Scientist: The target is XisI, a DNA element excision controlling factor from Cyanophyceae: MDKLTEYSAIIRRILAEYVQLCNHRPNQDIETFLIVDEPNGHYIWMNLGWQKGDRITGMTVYIRLQNGKICIEEDWTENGIANDLVGAGINKEDIVLAFHEPKMRQYTDFAAAS

The starting antibody Fv, numbered sequentially along each chain, is: VH: QVQLVQSGAEVKKPGASVKVSCKASGYTFTDYNMHWVRQAPGQGLEWMGFINPFFGYTKYHQNFKDRVTMTRDTSISTAYMELSRLRSDDTAVYYCARGTFSVSRLDKLAYWGQGTTVTVSS VL: DIVMSQSPSSLSASVGDRVTITCKSSQSVFYVVVNIDLLAWYQQKPGKSPKLLIYWAFIRASGVPDRFSGSGSGTDFTLTISSLQPEDFATYYCQQSYNYLTFGQGTKLEIK

Backbone model:
Amino acid sequence: MDKLTEYSAIIRRILAEYVQLCNHRPNQDIETFLIVDEPNGHYIWMNLGWQKGDRITGMTVYIRLQNGKICIEEDWTENGIANDLVGAGINKEDIVLAFHEPKMRQYTDFAAAS
Amino acid sequence: QVQLVQSGAEVKKPGASVKVSCKASGYTFTDYNMHWVRQAPGQGLEWMGFINPFFGYTKYHQNFKDRVTMTRDTSISTAYMELSRLRSDDTAVYYCARGTFSVSRLDKLAYWGQGTTVTVSS
Amino acid sequence: DIVMSQSPSSLSASVGDRVTITCKSSQSVFYVVVNIDLLAWYQQKPGKSPKLLIYWAFIRASGVPDRFSGSGSGTDFTLTISSLQPEDFATYYCQQSYNYLTFGQGTKLEIK
């Protein structure tokens, strides 16, 4: 299995684990989905529902697998999805925090260029 | 059926190293983290760290970081824990335990090896 | 490290008794992203490997009898055995996985 296929499998598995847990809780008016566009390398942890009369629609995590890099475009997790990816064995030099401006990425432990 | 079978008991002198093996069967070895937990006589459980067997990524508890090395051989579905510069207070039963998630913070330790007794004495 | 403190360290009880063991963490183990307390309970009998009883504070693992229940949230957790059976005399450990993994010091439950 090549590196791209391995990274895709790990990204899908981690996000699927989170989606499964979010949907396992009782008394929840919010559904959580894993949305995948495998050919183009898009992976979205998406939420849909209602909270106190307010419409909830939005993503908790958006990852693009692009040019051998894992680009985190959106991350609303407390401890960072990047850390979970590293904990699953993904090389941190292959992770880009794309929600930072490119010039600010050099001040992290992750990759500066996508 | 998930099984974790560990290597046999070891007797070591202070300053030596020990390497404990944990052979996994009944599941895809590379899909789950392998944790190592020890228990000194009459004492509680102490988590040492884990290895993700797919890439070989490891995370160690601070108390063991300088002396422990966790490795694996995916061709024989076996994880290893090596503890160096042994002291008498390293006398313990050493367990391997499989997690249930790829994300280690979500892990729960549902499957345990039988334990390996390591005795360190002069 | 998140320190896990169990109480009591040991207790004696009779078959049929209701037993409560507590576990307190030095900081919250509630993971808001998934709305789950990352707290597990294990049972260990002498000479045996630990056995998972409860995970995510209150979910019983497969094959665990209904007399075992977990409760609590955040920093304060309780394992309850509603009617002790002879096979329940063991040592019980709580464990958090929020940051690394750490176990409580254990609670030894002995026959009175």

Colleague: Every structure and binding outcome here is a prediction from a modeled interface, not a measurement.

Scientist: Let H: and L: mark the heavy and light chains, leaving target residues unprefixed. Does the H:S102D candidate, edited in CDR-H3, outperform the parent sequence at binding?

Colleague: No, it is predicted to underperform badly. H:Ser102 rests against Arg13 and hydrogen-bonds to Glu17 through both backbone and side chain. The aspartate candidate has no reliable pose, so repulsion from Glu17 is only an inference.

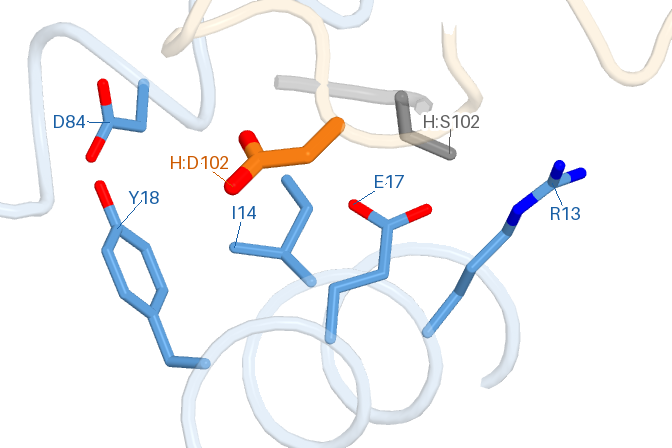
H:S102D is overlaid on the parent pose near Arg13, Ile14 and Glu17, with the old side chain gray, the new orange and target residues blue. These views use one predicted model apiece and draw its polar contacts as dashes; a bond that most other predictions lack is treated as absent in the text.

Scientist: Would H:S102Q outcompete the parent sequence for the target?

Colleague: No, it is expected to lose heavily. Again, no dependable pose emerges. Glutamine is neutral, so charge cannot explain both results; perhaps polar groups larger than serine fit poorly beside this helix.

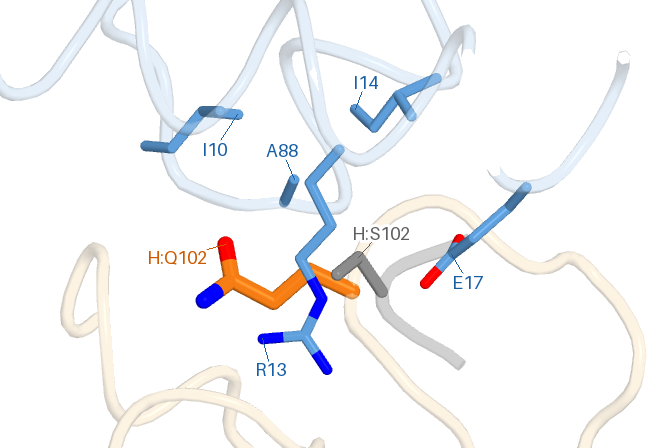
H:S102Q is overlaid on the parent pose near Arg13, Ile14 and Glu17.

Scientist: How would H:S102I change engagement with the target?

Colleague: It strengthens predicted engagement and becomes the parent sequence. Isoleucine keeps the backbone bond to Glu17 and nestles against Arg13, Ile14, Glu17 and Ala88. That nonpolar packing apparently outweighs losing serine's side-chain bond and the salt bridge from H:Asp31 to Arg13.

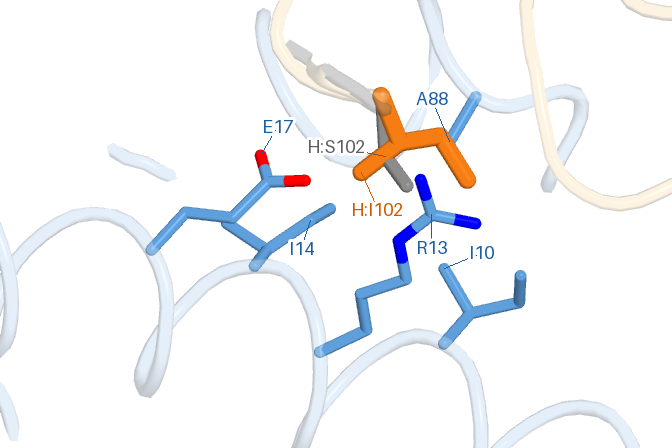
H:S102I is shown with Arg13, Ile14, Glu17 and Ala88.

Scientist: Does H:Y57W, in CDR-H2, improve recognition of the target?

Colleague: No, modeled recognition worsens, so tyrosine stays. Both rings cover Val86, Gly87 and Gly89, while H:Ile102 loses its packing against Glu17. The bulkier ring may shift the fit without reaching anything new.

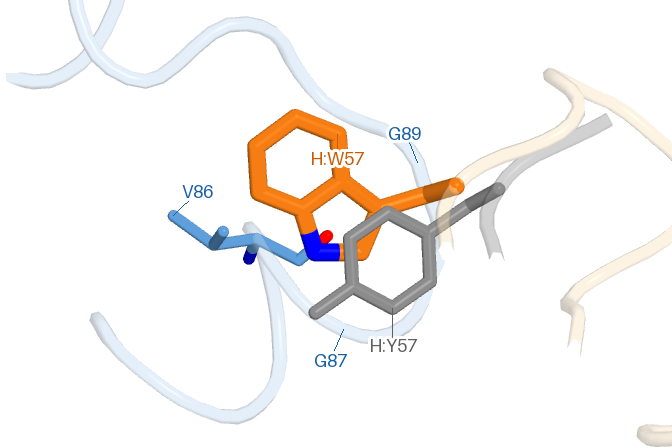
H:Y57W is shown with Val86, Gly87 and Gly89.

Scientist: Does L:Y31K, in CDR-L1, outperform the parent sequence?

Colleague: No, its predicted binding is far poorer. L:Tyr31 leans on Tyr18 and hydrogen-bonds to it, whereas the lysine candidate cannot be placed reliably. A flexible, charged chain probably cannot replace the ring's broad surface.

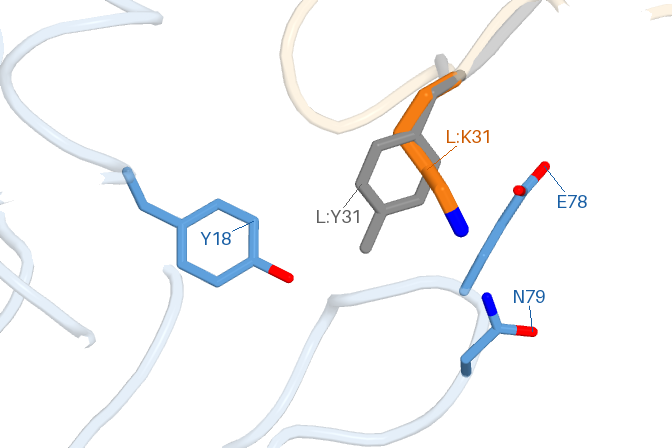
L:Y31K is overlaid on the parent pose near Tyr18, Glu78 and Asn79.

Scientist: Would L:I36V, in the same loop, outcompete the parent sequence?

Colleague: Plausibly not; they look evenly matched in the predictions, and isoleucine stays. Either side chain reaches Leu21, although H:Phe101 loses its contact there. Isoleucine's extra carbon seems to matter little.

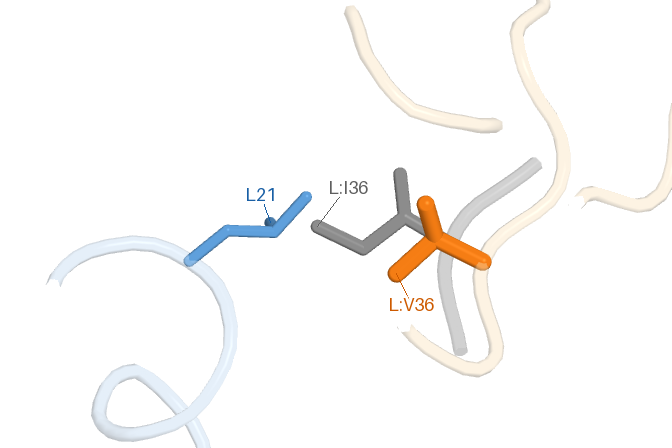
L:I36V is shown with Leu21.

Scientist: How would H:K108L in CDR-H3, together with L:V33A in CDR-L1, change engagement?

Colleague: They strengthen computed engagement, and both carry forward. Neither residue at H:108 touches the target steadily. L:Val33 lies against Tyr18, Trp45, Thr77 and Glu78; alanine keeps the Thr77 packing and adds a backbone hydrogen bond to Glu78. Meanwhile, H:Arg105 gains a salt bridge to Asp84, L:Val34 reaches Trp45, and L:Tyr98 hydrogen-bonds to Asn79. A smaller side chain may let the loop settle, but neither edit can be credited alone.

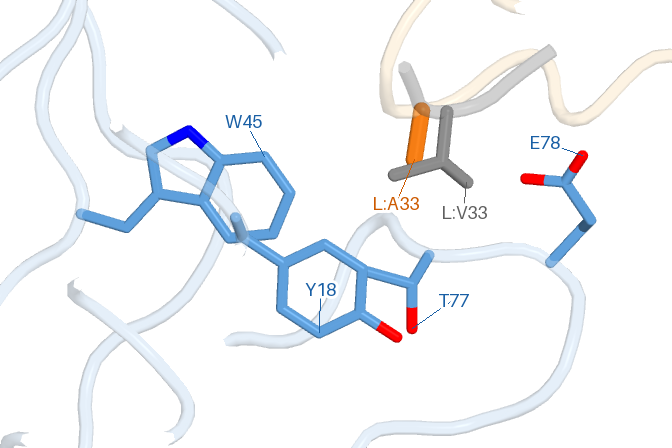
L:V33A is shown with Tyr18, Trp45, Thr77 and Glu78.

Scientist: Does H:F55T, in CDR-H2, confer improved recognition?

Colleague: Yes, predicted recognition improves, and the edit joins the parent sequence. Phenylalanine contacts Ile10 and Gly89. Threonine keeps Gly89 and hydrogen-bonds to the Ala88 backbone, while neighboring H:Phe54 picks up Met1 and Ile10. A small hydroxyl-bearing residue seems to suit this helix end, even though H:Ile102 loses packing against Glu17 and Ala88.

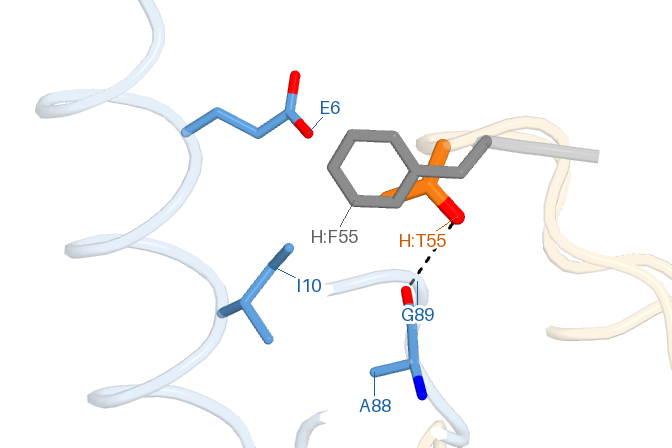
H:F55T is shown with Ile10, Ala88 and Gly89.

Scientist: Does H:Y57S outperform this parent sequence?

Colleague: No, it is predicted to underperform. Tyrosine now spans Val86, Gly87, Ala88 and Gly89, which serine only grazes. This glycine-rich stretch probably needs a broad side chain lying across it.

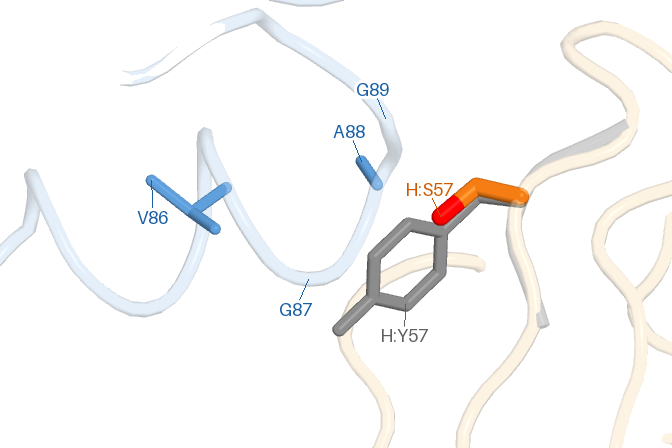
H:Y57S is shown with Val86 through Gly89.

Scientist: Would H:F101R, in CDR-H3, outcompete the parent sequence?

Colleague: No, it is expected to lose by a wide margin. Phenylalanine sits against Glu17 and Leu21, while arginine yields no trustworthy pose. Despite the nearby negative charge, the site seems to prefer an aromatic ring.

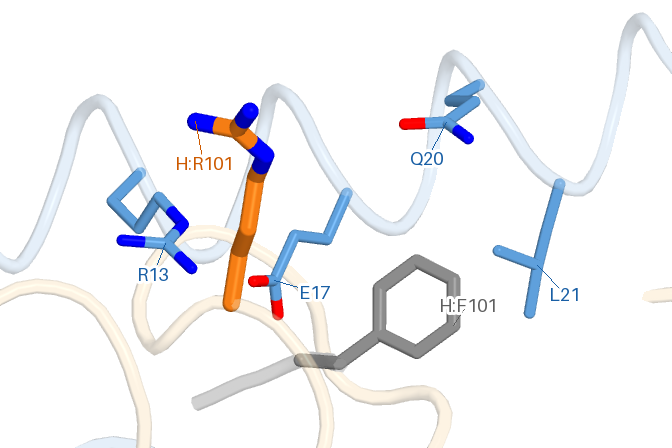
H:F101R is overlaid on the parent pose near Arg13, Glu17 and Leu21.

Scientist: How would L:Y100L, in CDR-L3, change engagement?

Colleague: It leaves modeled engagement essentially unchanged and is not kept. Neither residue makes lasting contact with the target, which probably explains the tolerance.

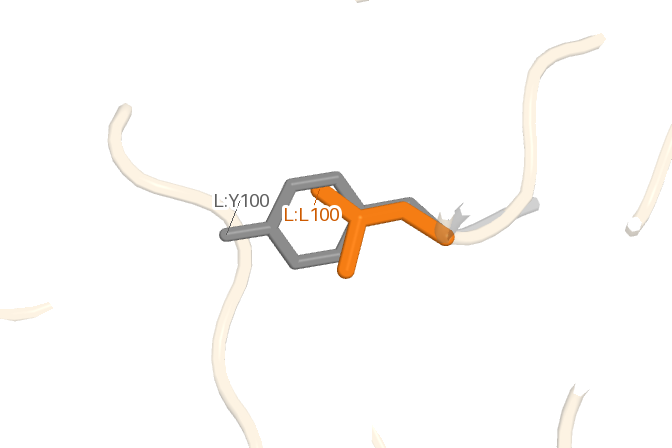
L:Y100L is shown with no target residue close enough to draw.

Scientist: Does H:Y57M confer improved recognition?

Colleague: No, computed recognition worsens. Of tyrosine's contacts from Val86 through Gly89, methionine retains only Gly89. Taken with tryptophan and serine, this suggests that the ring's particular size and shape matter more than hydrophobicity alone.

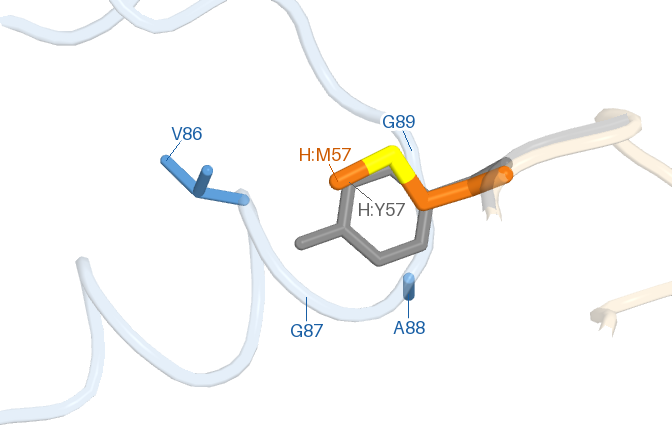
H:Y57M is shown with Val86 through Gly89.

Scientist: Does H:Y32A, in CDR-H1, outperform the parent sequence?

Colleague: No, they are predicted to perform alike, so tyrosine remains. It only brushes Arg13, and alanine has no steady contact, so there appears to be little to lose.

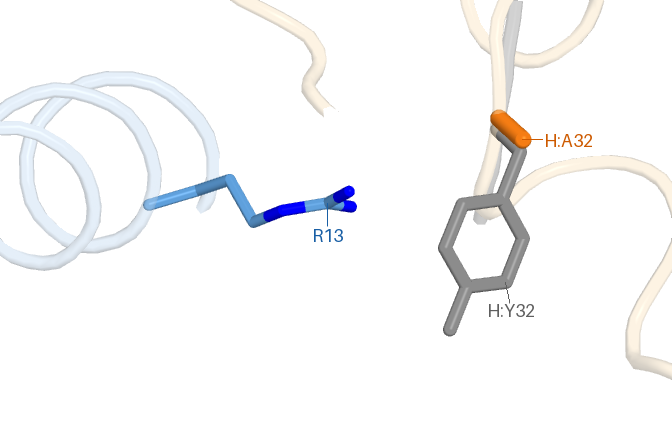
H:Y32A is shown with Arg13.

Scientist: Would H:F101Y, paired with L:Y98I in CDR-L3, outcompete the parent sequence?

Colleague: Plausibly not; the predictions put them level, and neither edit is kept. H:Tyr101 preserves the packing against Glu17 and Leu21, consistent with a preference for rings. L:Ile98 gives up tyrosine's hydrogen bond to Asn79 and scarcely reaches it. The edits could each be neutral or could offset one another.

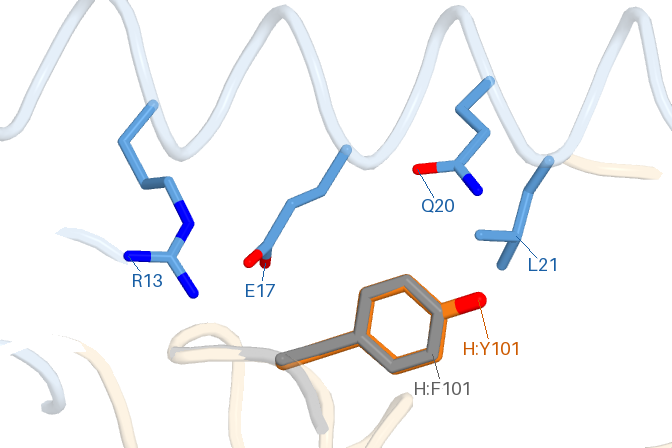
H:F101Y is shown with Glu17 and Leu21.

Scientist: How would L:V32S in CDR-L1, with L:I59F in CDR-L2, change engagement?

Colleague: Predicted engagement stays about the same, and the parent sequence stands. Serine keeps valine's backbone bond to Glu78 and trades packing there for a side-chain hydrogen bond. Phenylalanine rests on His24, which isoleucine hardly reaches. L:Tyr98 gains packing against Glu78, but L:Ala33 loses its backbone bond to Glu78 and L:Phe58 loses contact with Arg25. These gains and losses may cancel.

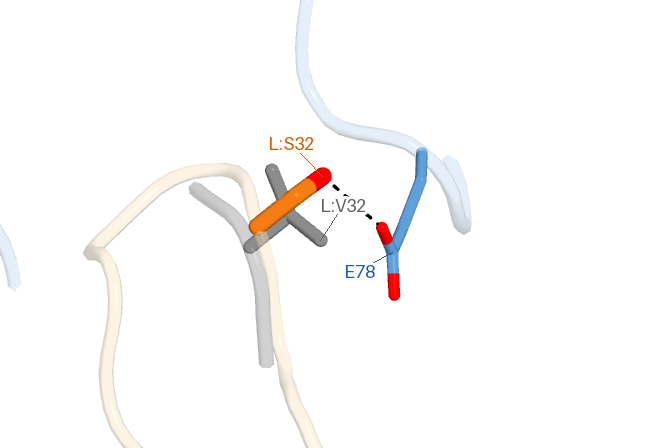
L:V32S is shown with Glu78.

Scientist: Does H:V103T, in CDR-H3, confer improved recognition?

Colleague: Yes, modeled recognition improves, making this the parent sequence. Threonine keeps valine's backbone bond to Glu17 and its packing against Tyr18 and Asp84, drops Ile14, and adds a side-chain hydrogen bond to Glu17. H:Leu106 also gains contact with Glu17, while L:Tyr31 loses its hydrogen bond to Tyr18. The likely benefit is a hydroxyl for the carboxylate in nearly the same shape.

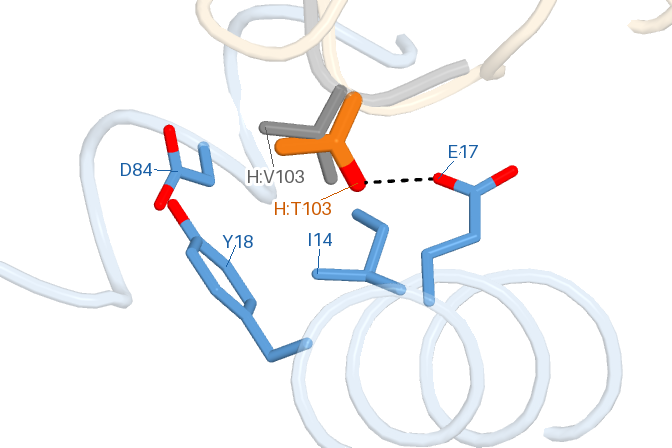
H:V103T is shown with Ile14, Glu17, Tyr18 and Asp84.

Scientist: Does L:Y31P outperform the parent sequence?

Colleague: No, it is predicted to underperform severely. Tyrosine lies against Tyr18, Glu78 and Asn79, whereas proline merely skims Glu78. As with lysine, losing the ring is the probable cause, and proline may also distort the loop.

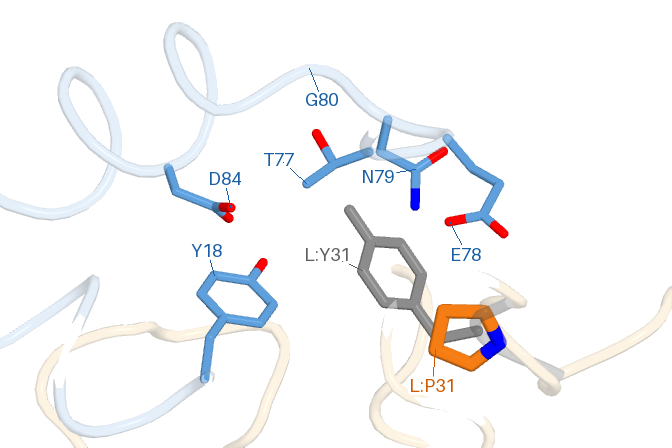
L:Y31P is shown with Tyr18, Glu78 and Asn79.

Scientist: Which candidate ranks best overall?

Colleague: The one combining H:F55T, H:S102I, H:V103T, H:K108L and L:V33A. Its predicted binding ranks far above the start, and its interface is modeled with confidence: VH: QVQLVQSGAEVKKPGASVKVSCKASGYTFTDYNMHWVRQAPGQGLEWMGFINPFTGYTKYHQNFKDRVTMTRDTSISTAYMELSRLRSDDTAVYYCARGTFITSRLDLLAYWGQGTTVTVSS VL: DIVMSQSPSSLSASVGDRVTITCKSSQSVFYVAVNIDLLAWYQQKPGKSPKLLIYWAFIRASGVPDRFSGSGSGTDFTLTISSLQPEDFATYYCQQSYNYLTFGQGTKLEIK

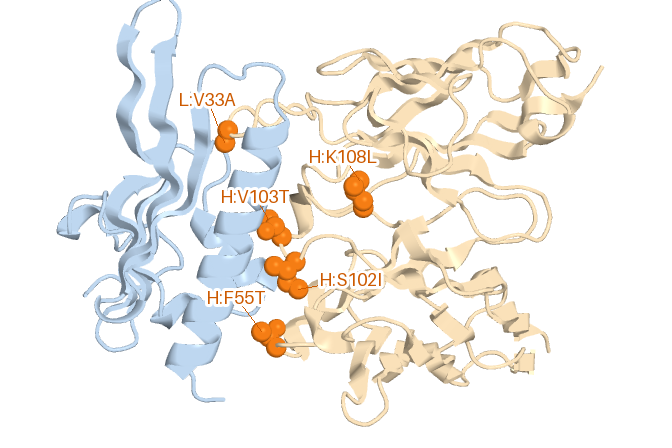
The whole final complex shows the target in pale blue, the binder in pale orange and side chains that differ from the start as orange spheres.

Scientist: What does this target want from a binder?

Colleague: Along the helix from Arg13 to Leu21, the predictions favor an aromatic ring at H:101, branched nonpolar isoleucine at H:102, and threonine at H:103 to hydrogen-bond with Glu17. H:Leu106 adds packing, and H:Arg105 pairs with Asp84. Around Val86 through Gly89, they favor tyrosine at H:57 and a small hydrogen-bonding residue at H:55. On the light chain, they favor the L:Tyr31 ring against Tyr18, nonpolar cover for Leu21, and backbone bonds to Glu78, with alanine at L:33 supported only alongside H:K108L.

They argue against aspartate or glutamine at H:102, arginine at H:101, lysine or proline at L:31, and tryptophan, serine or methionine at H:57. Overall, they favor keeping well-fitted rings and placing small polar groups where the target offers a hydrogen-bond partner.